The target is a DUF3152 domain-containing protein: MAAGDDTPDVPATERDGDRSATGDAPSRGADRSVTDRPPQPQIGPTVSVKVSGPEVNGRRQPARVDPPQSGDGTYQIVSGTDPAPDRLSGDVRRYIVEVEEGLPFDPEAFADQVHAILNDERGWGHDGSVRFRRVDSGQVSIRVSLSSADLTDQQCYPLLTRGRVSCWNGSRAVINAERWGKGSDTFGDDLLTYREYLINHEVGHGLGHGHVNCPEDGAAAPVMVQQTKSLEGCRPNPWPSRDP

The starting binder is a nanobody, numbered sequentially along its chain: QVQLQESGGGLVQAGGSLRLSCTTSGFTLGLIPLSWFRQAPGEEREFVGAIKSLNGNTYYADSVKGRFTISRDNAKNTFYLQMNSLKTEDTAVYYCAAVDFVLGLNSPAENYQYWGQGTQVTVSS

Every structure and effect described here is computed by a predictive model rather than measured.

With Y112D, the binder is predicted to engage the target far less readily. In the starting design, which serves as the parent, Tyr112 of CDR3 only grazes target Arg60, and with aspartate the binder cannot be placed reliably. So slight a contact does not explain the loss, although the aromatic ring may help support the loop.

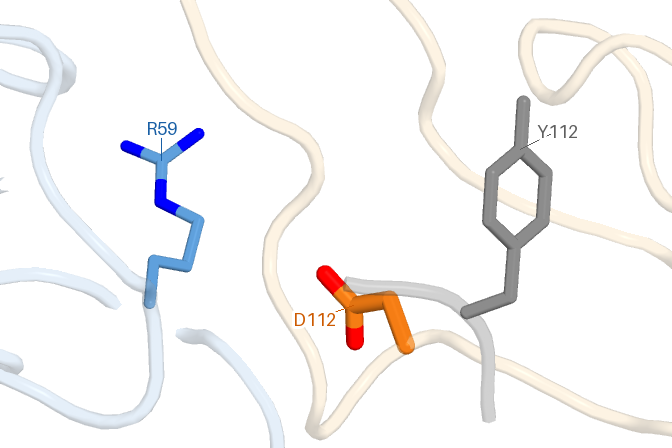
Y112D near target Arg59, with the parent overlaid on the new pose, the old side chain gray, the new one orange and the target residue blue. Throughout, dashed lines are the polar contacts of just the one model drawn; the text goes by what most predictions agree on, which may be fewer bonds.

Should Y59F be adopted, the target is expected to be held about equally tightly. Neither tyrosine nor phenylalanine makes a lasting target contact at this CDR2 position, so the hydroxyl appears dispensable. The pose shifts and binder Leu31 leaves target Arg87. The parent is kept.

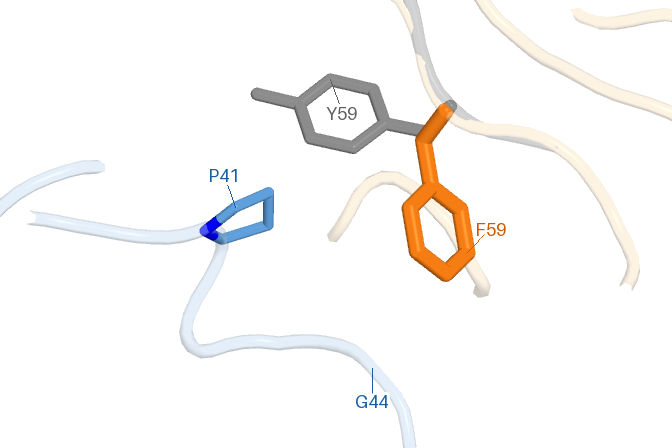
Y59F with target Pro41 and Gly44, the parent overlaid on the new pose.

In the L31T candidate, the modelled interaction is preserved. Leu31 of CDR1 lies against target Arg87, Asn119 and Asp120, whereas the smaller threonine rests on Ala116. As the binder shifts, its Asn111 gains hydrogen bonds to target Ser52 and the Lys50 backbone, perhaps offsetting the lost packing. The mutation is not carried forward.

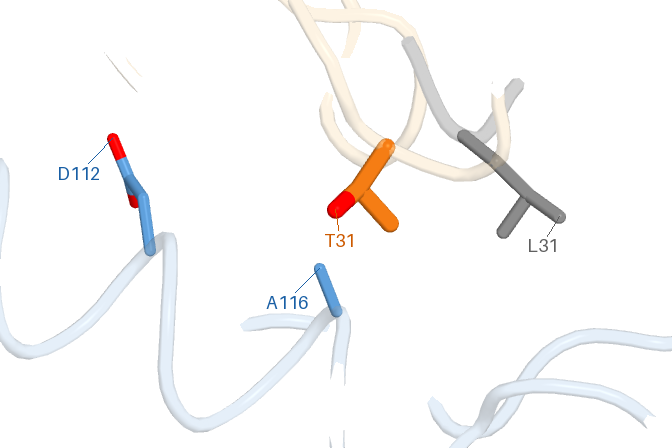
L31T with target Asp112 and Ala116, the parent overlaid on the new pose.

According to the model, T58G likely has little effect on binding. Neither Thr58 of CDR2 nor its glycine replacement engages the target consistently, which may explain why the side chain can go. Binder Leu31 again parts from target Arg87 as the pose shifts, and the parent stands.

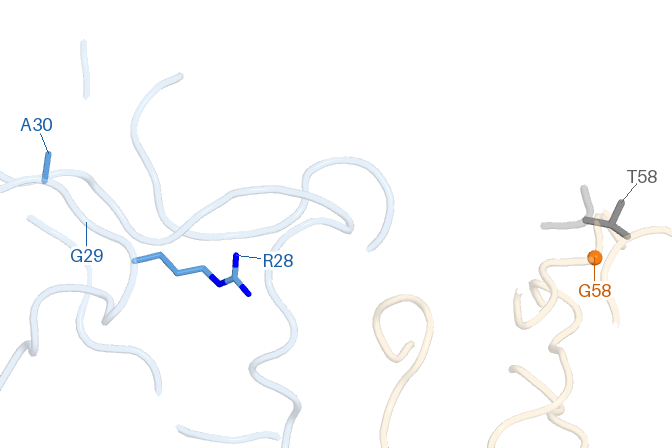
T58G with target Arg28, Gly29 and Ala30.

Here I32L+V102A is examined, and predicted binding is enhanced. Ile32 of CDR1 has no stable contact, while leucine just reaches target Gln113 and Ala116. In CDR3, Ala102 keeps the valine's packing against target Ala109, Asp112 and Gln113 and its backbone hydrogen bond to Gln113. Binder Leu54 gains target Pro83, and binder Leu31 loses target Arg87. Removing two β-branched side chains may let the loops settle against the target helix, but neither mutation can be credited alone. This candidate becomes the parent.

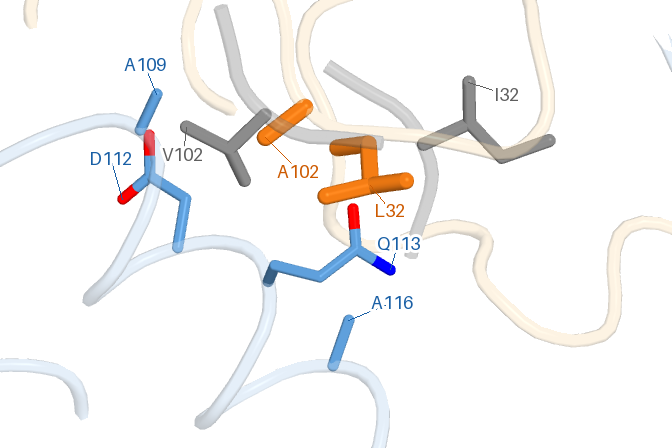
I32L+V102A with target Ala109, Asp112, Gln113 and Ala116.

Assessed with L32T+D100V, the binder is predicted to fall far short of the parent. Its Leu32 lightly touches target Gln113 and Ala116, and Asp100 of CDR3 lies against target Arg59. With one made polar and the other stripped of its charge, no dependable pose emerges. Either mutation could be responsible.

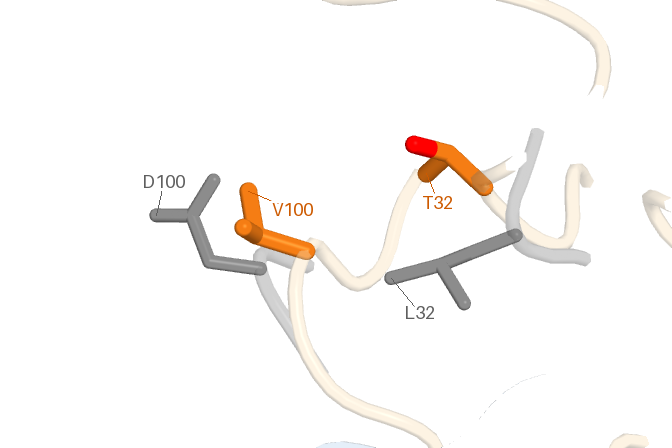
L32T+D100V, the parent overlaid on the new pose, with no target residue near enough to draw.

With L29F+K52L, the binder is expected to bind far less readily. Leu29 of CDR1 sits against target Ala116 and Asp120, while Lys52 of CDR2 forms salt bridges with target Glu108 and Asp112. The candidate's placement is uncertain. Leucine cannot pair with those carboxylates and phenylalanine may crowd the helix, but the two effects cannot be separated.

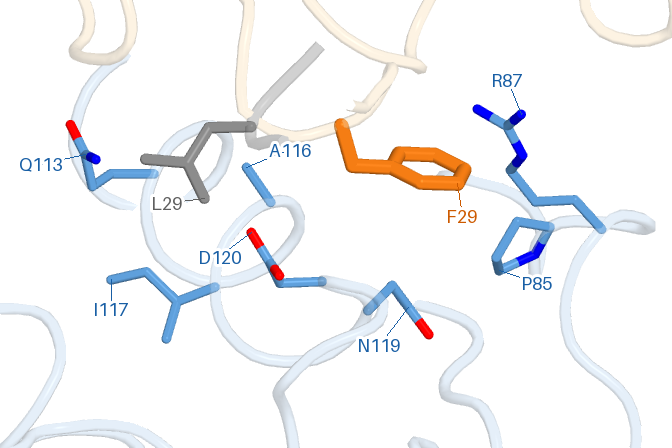
L29F with target residues including Arg87, Ala116, Asn119 and Asp120.

Should P108I be adopted, the target is predicted to be held far more weakly. Pro108 of CDR3 merely brushes target Val49, yet the isoleucine candidate has no well-defined binding mode. That contact offers little explanation, and proline's restricted backbone may instead be what shapes the loop.

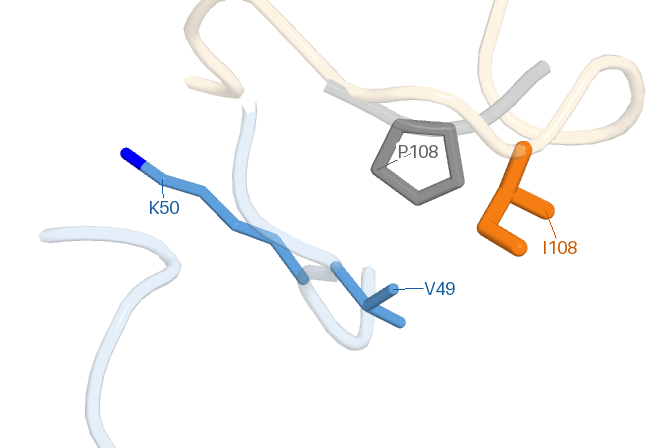
P108I with target Val49 and Lys50.

In the G104K candidate, the computed interaction is strengthened. Gly104 of CDR3 makes no persistent contact, whereas lysine lies against target Asp106 and forms a salt bridge with it. Pairing with this acidic loop residue plausibly accounts for the gain. The pose also adjusts, bringing binder Thr28 onto target Arg87 and binder Leu31 onto target Asp82 and Asp112. G104K joins I32L+V102A in the parent.

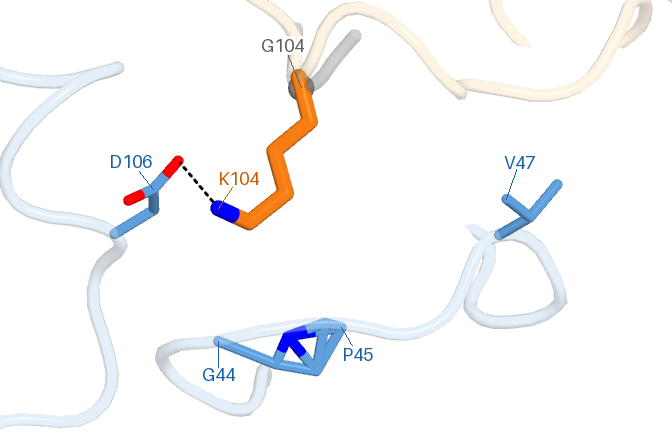
G104K with target Gly44, Pro45, Val47 and Asp106.

According to the model, L31V+F101D likely diminishes binding greatly. In the parent, Leu31 contacts target Asp82, Asp112 and His115, and Phe101 of CDR3 nestles among target Ser52, Arg60, Gln61, Pro62 and Leu192. The candidate cannot be positioned with confidence. Replacing a well-packed ring with a small carboxylate seems the likelier cause, though the valine may contribute.

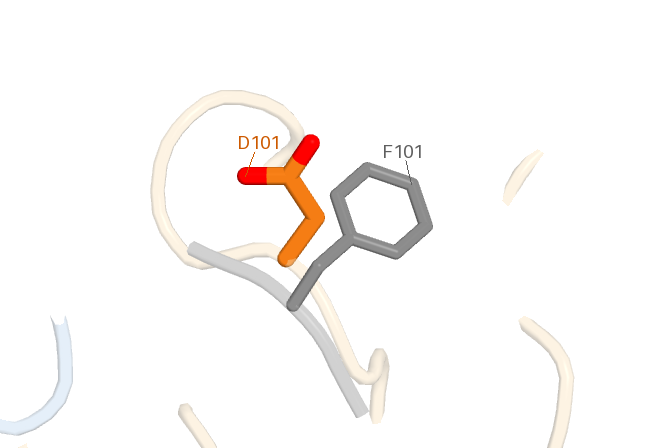
F101D, the parent overlaid on the new pose, with no target residue near enough to draw.

Here L54R+A102V is examined, and predicted binding is sharply diminished. Leu54 of CDR2 rests on target Pro83 and Pro85. Arginine instead forms salt bridges with target Asp82 and Asp112 in a different pose, close to the like-charged target Arg134. Binder Val102 makes the same contacts as alanine. Repulsion and lost nonpolar packing may outweigh the new bridges, although the valine's share is unknown.

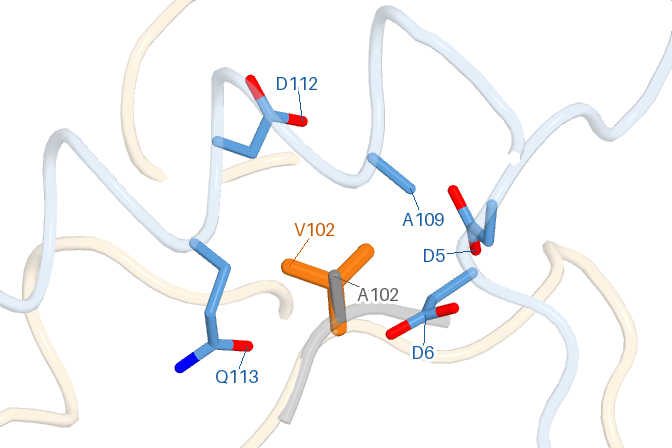
A102V with target Ala109, Asp112 and Gln113, the parent overlaid on the new pose.

Assessed with S107G, the binder underperforms the parent in the prediction. Ser107 of CDR3 skims target Val47, and glycine keeps no steady contact. Binder Pro108 settles onto target Val49, while binder Leu31 exchanges target Asp82, Asp112 and His115 for Ala116. A more flexible loop may underlie this shift.

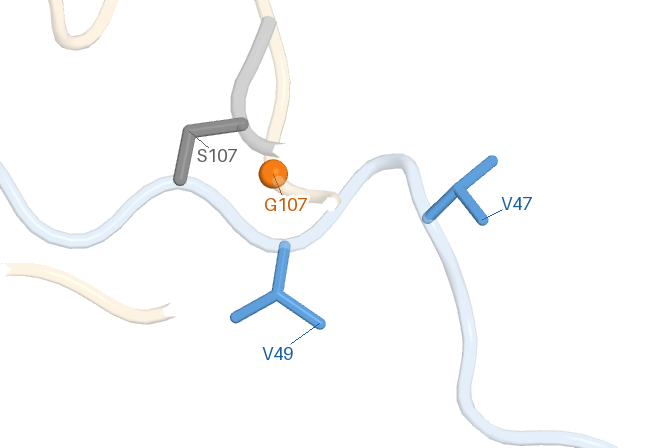
S107G with target Val47 and Val49.

With K52N+A102V, the binder is predicted to bind far less readily. Its Asn52 offers a hydrogen bond to target Asp112 in place of lysine's salt bridges to Glu108 and Asp112, while its Val102 retains alanine's contacts. Binder Leu54 gains target His115, but CDR1 loses packing against target Arg87, Asp82 and Asp112. The missing positive charge is a plausible cause, consistent with the candidate containing K52L, though neither isolates it.

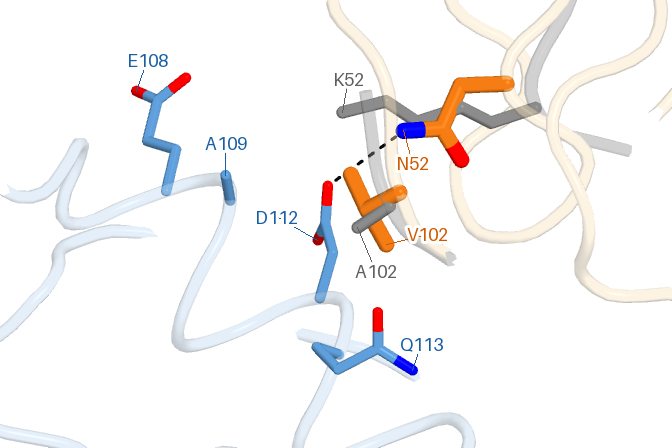
K52N+A102V with target Glu108, Ala109, Asp112 and Gln113.

Should L103N+K104R be adopted, the target is expected to be held far more weakly. In the parent's CDR3, Leu103 has marginal contact with target Val51, and Lys104 pairs with target Asp106. The candidate yields no trustworthy pose. Because arginine keeps the charge, the cause may be its bulkier end, the loss of the nonpolar leucine, or both.

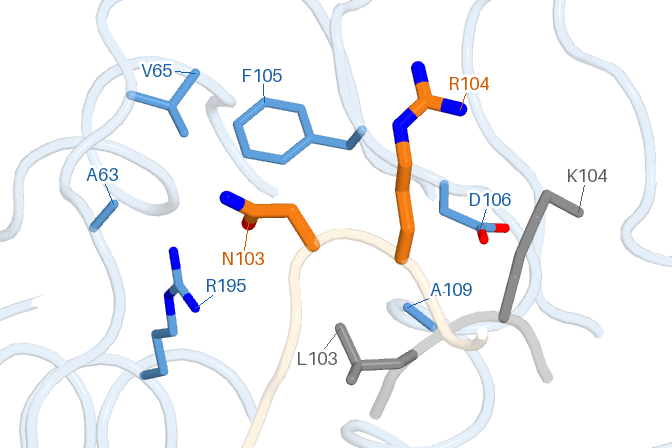
L103N+K104R with target residues including Phe105, Asp106 and Ala109, the parent overlaid on the new pose.

In the D100Q candidate, the modelled interaction is weakened. The longer, neutral glutamine lies against target Arg59 as aspartate does, so the local contact does not explain the decline. Elsewhere, binder Leu54 gains target Asp112 and His115, while binder Thr28 leaves target Arg87 and binder Leu31 leaves target Asp82 and His115.

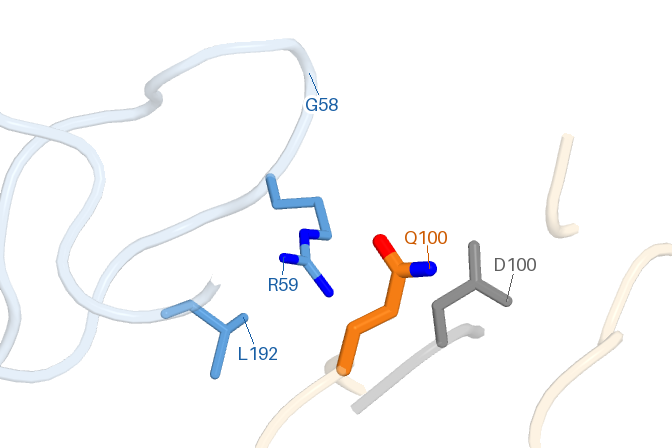
D100Q with target Gly58, Arg59 and Leu192.

According to the model, D100E likely diminishes binding greatly. Glutamate keeps the packing against target Arg59 and adds a salt bridge, yet the pose shifts and CDR1 loses packing against target Arg87, Asp82 and Asp112. Taken with D100Q, this suggests that charge alone is insufficient and that aspartate's short, polar side chain better suits the loop's geometry.

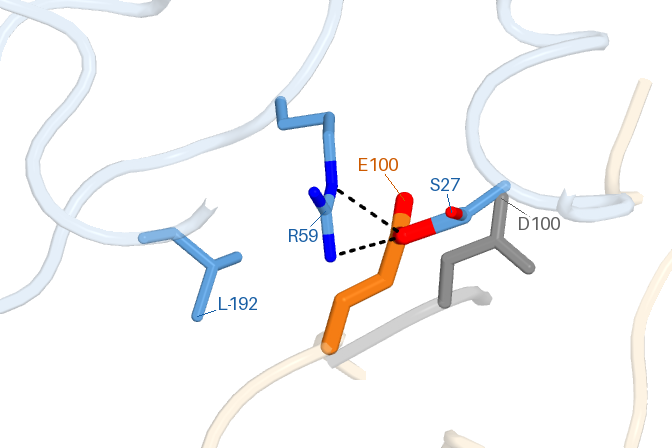
D100E with target Ser27, Arg59 and Leu192.

Here N106I is examined, and predicted binding is greatly diminished. Asn106 of CDR3 rests against target Val47, but isoleucine, although more hydrophobic, holds no lasting contact. Binder Thr28 also loses target Arg87, and binder Leu31 loses target Asp82 and Asp112. A β-branched residue may fit poorly with the backbone shape that asparagine allows.

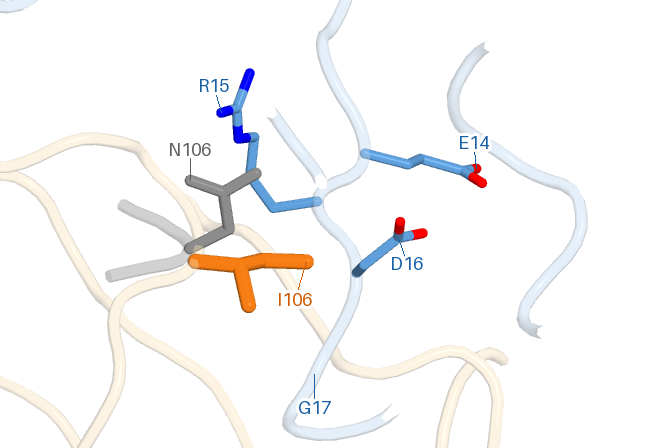
N106I with target Glu14, Arg15, Asp16 and Gly17, the parent overlaid on the new pose.

The best design in the series carries I32L+V102A+G104K. It ranks far above the starting binder in the predictions, with a confidently modelled interface.

Its sequence is: QVQLQESGGGLVQAGGSLRLSCTTSGFTLGLLPLSWFRQAPGEEREFVGAIKSLNGNTYYADSVKGRFTISRDNAKNTFYLQMNSLKTEDTAVYYCAAVDFALKLNSPAENYQYWGQGTQVTVSS

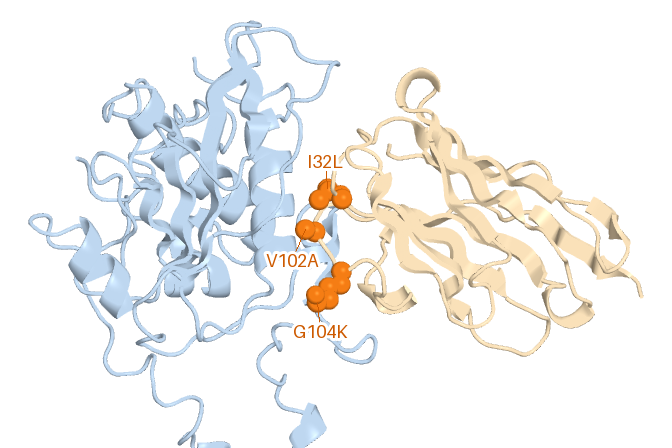
The whole final complex, with the target pale blue, the binder pale orange and the side chains of I32L+V102A+G104K as orange spheres.

The predictions favor a binder that engages both the target strand around Arg60 and the helix from Glu108 to Ala116. Along the strand, CDR3 supplies an aromatic Phe101, a nonpolar Val99 and a short, acidic Asp100. Binder Glu110, Asn111, Tyr112 and Gln113 add hydrogen bonds to target Ser52, Glu55, Gly58 and Arg60.

At the helix, the favored binder pairs its Lys52 with target Glu108 and Asp112, and its Lys104 with the neighboring target Asp106. Its small Ala102 and its Leu32, supported only as a pair, lie against the helix. Binder Thr28, Leu31, Leu54 and Asn55 cover the target loop from Asp82 to Arg87, with the nonpolar Leu54 on its prolines.

The predictions tolerate the single mutations tried at binder positions 31, 58 and 59. They argue against lengthening Asp100 and against the replacements tried at Asn106, Ser107, Pro108 and Tyr112, however light some of those contacts look. On evidence from paired mutations only, they also disfavor removing the charge at 52, losing the ring at 101 or placing arginine at 54. An added salt bridge does not by itself ensure better predicted binding, and appears to help when the surrounding packing survives.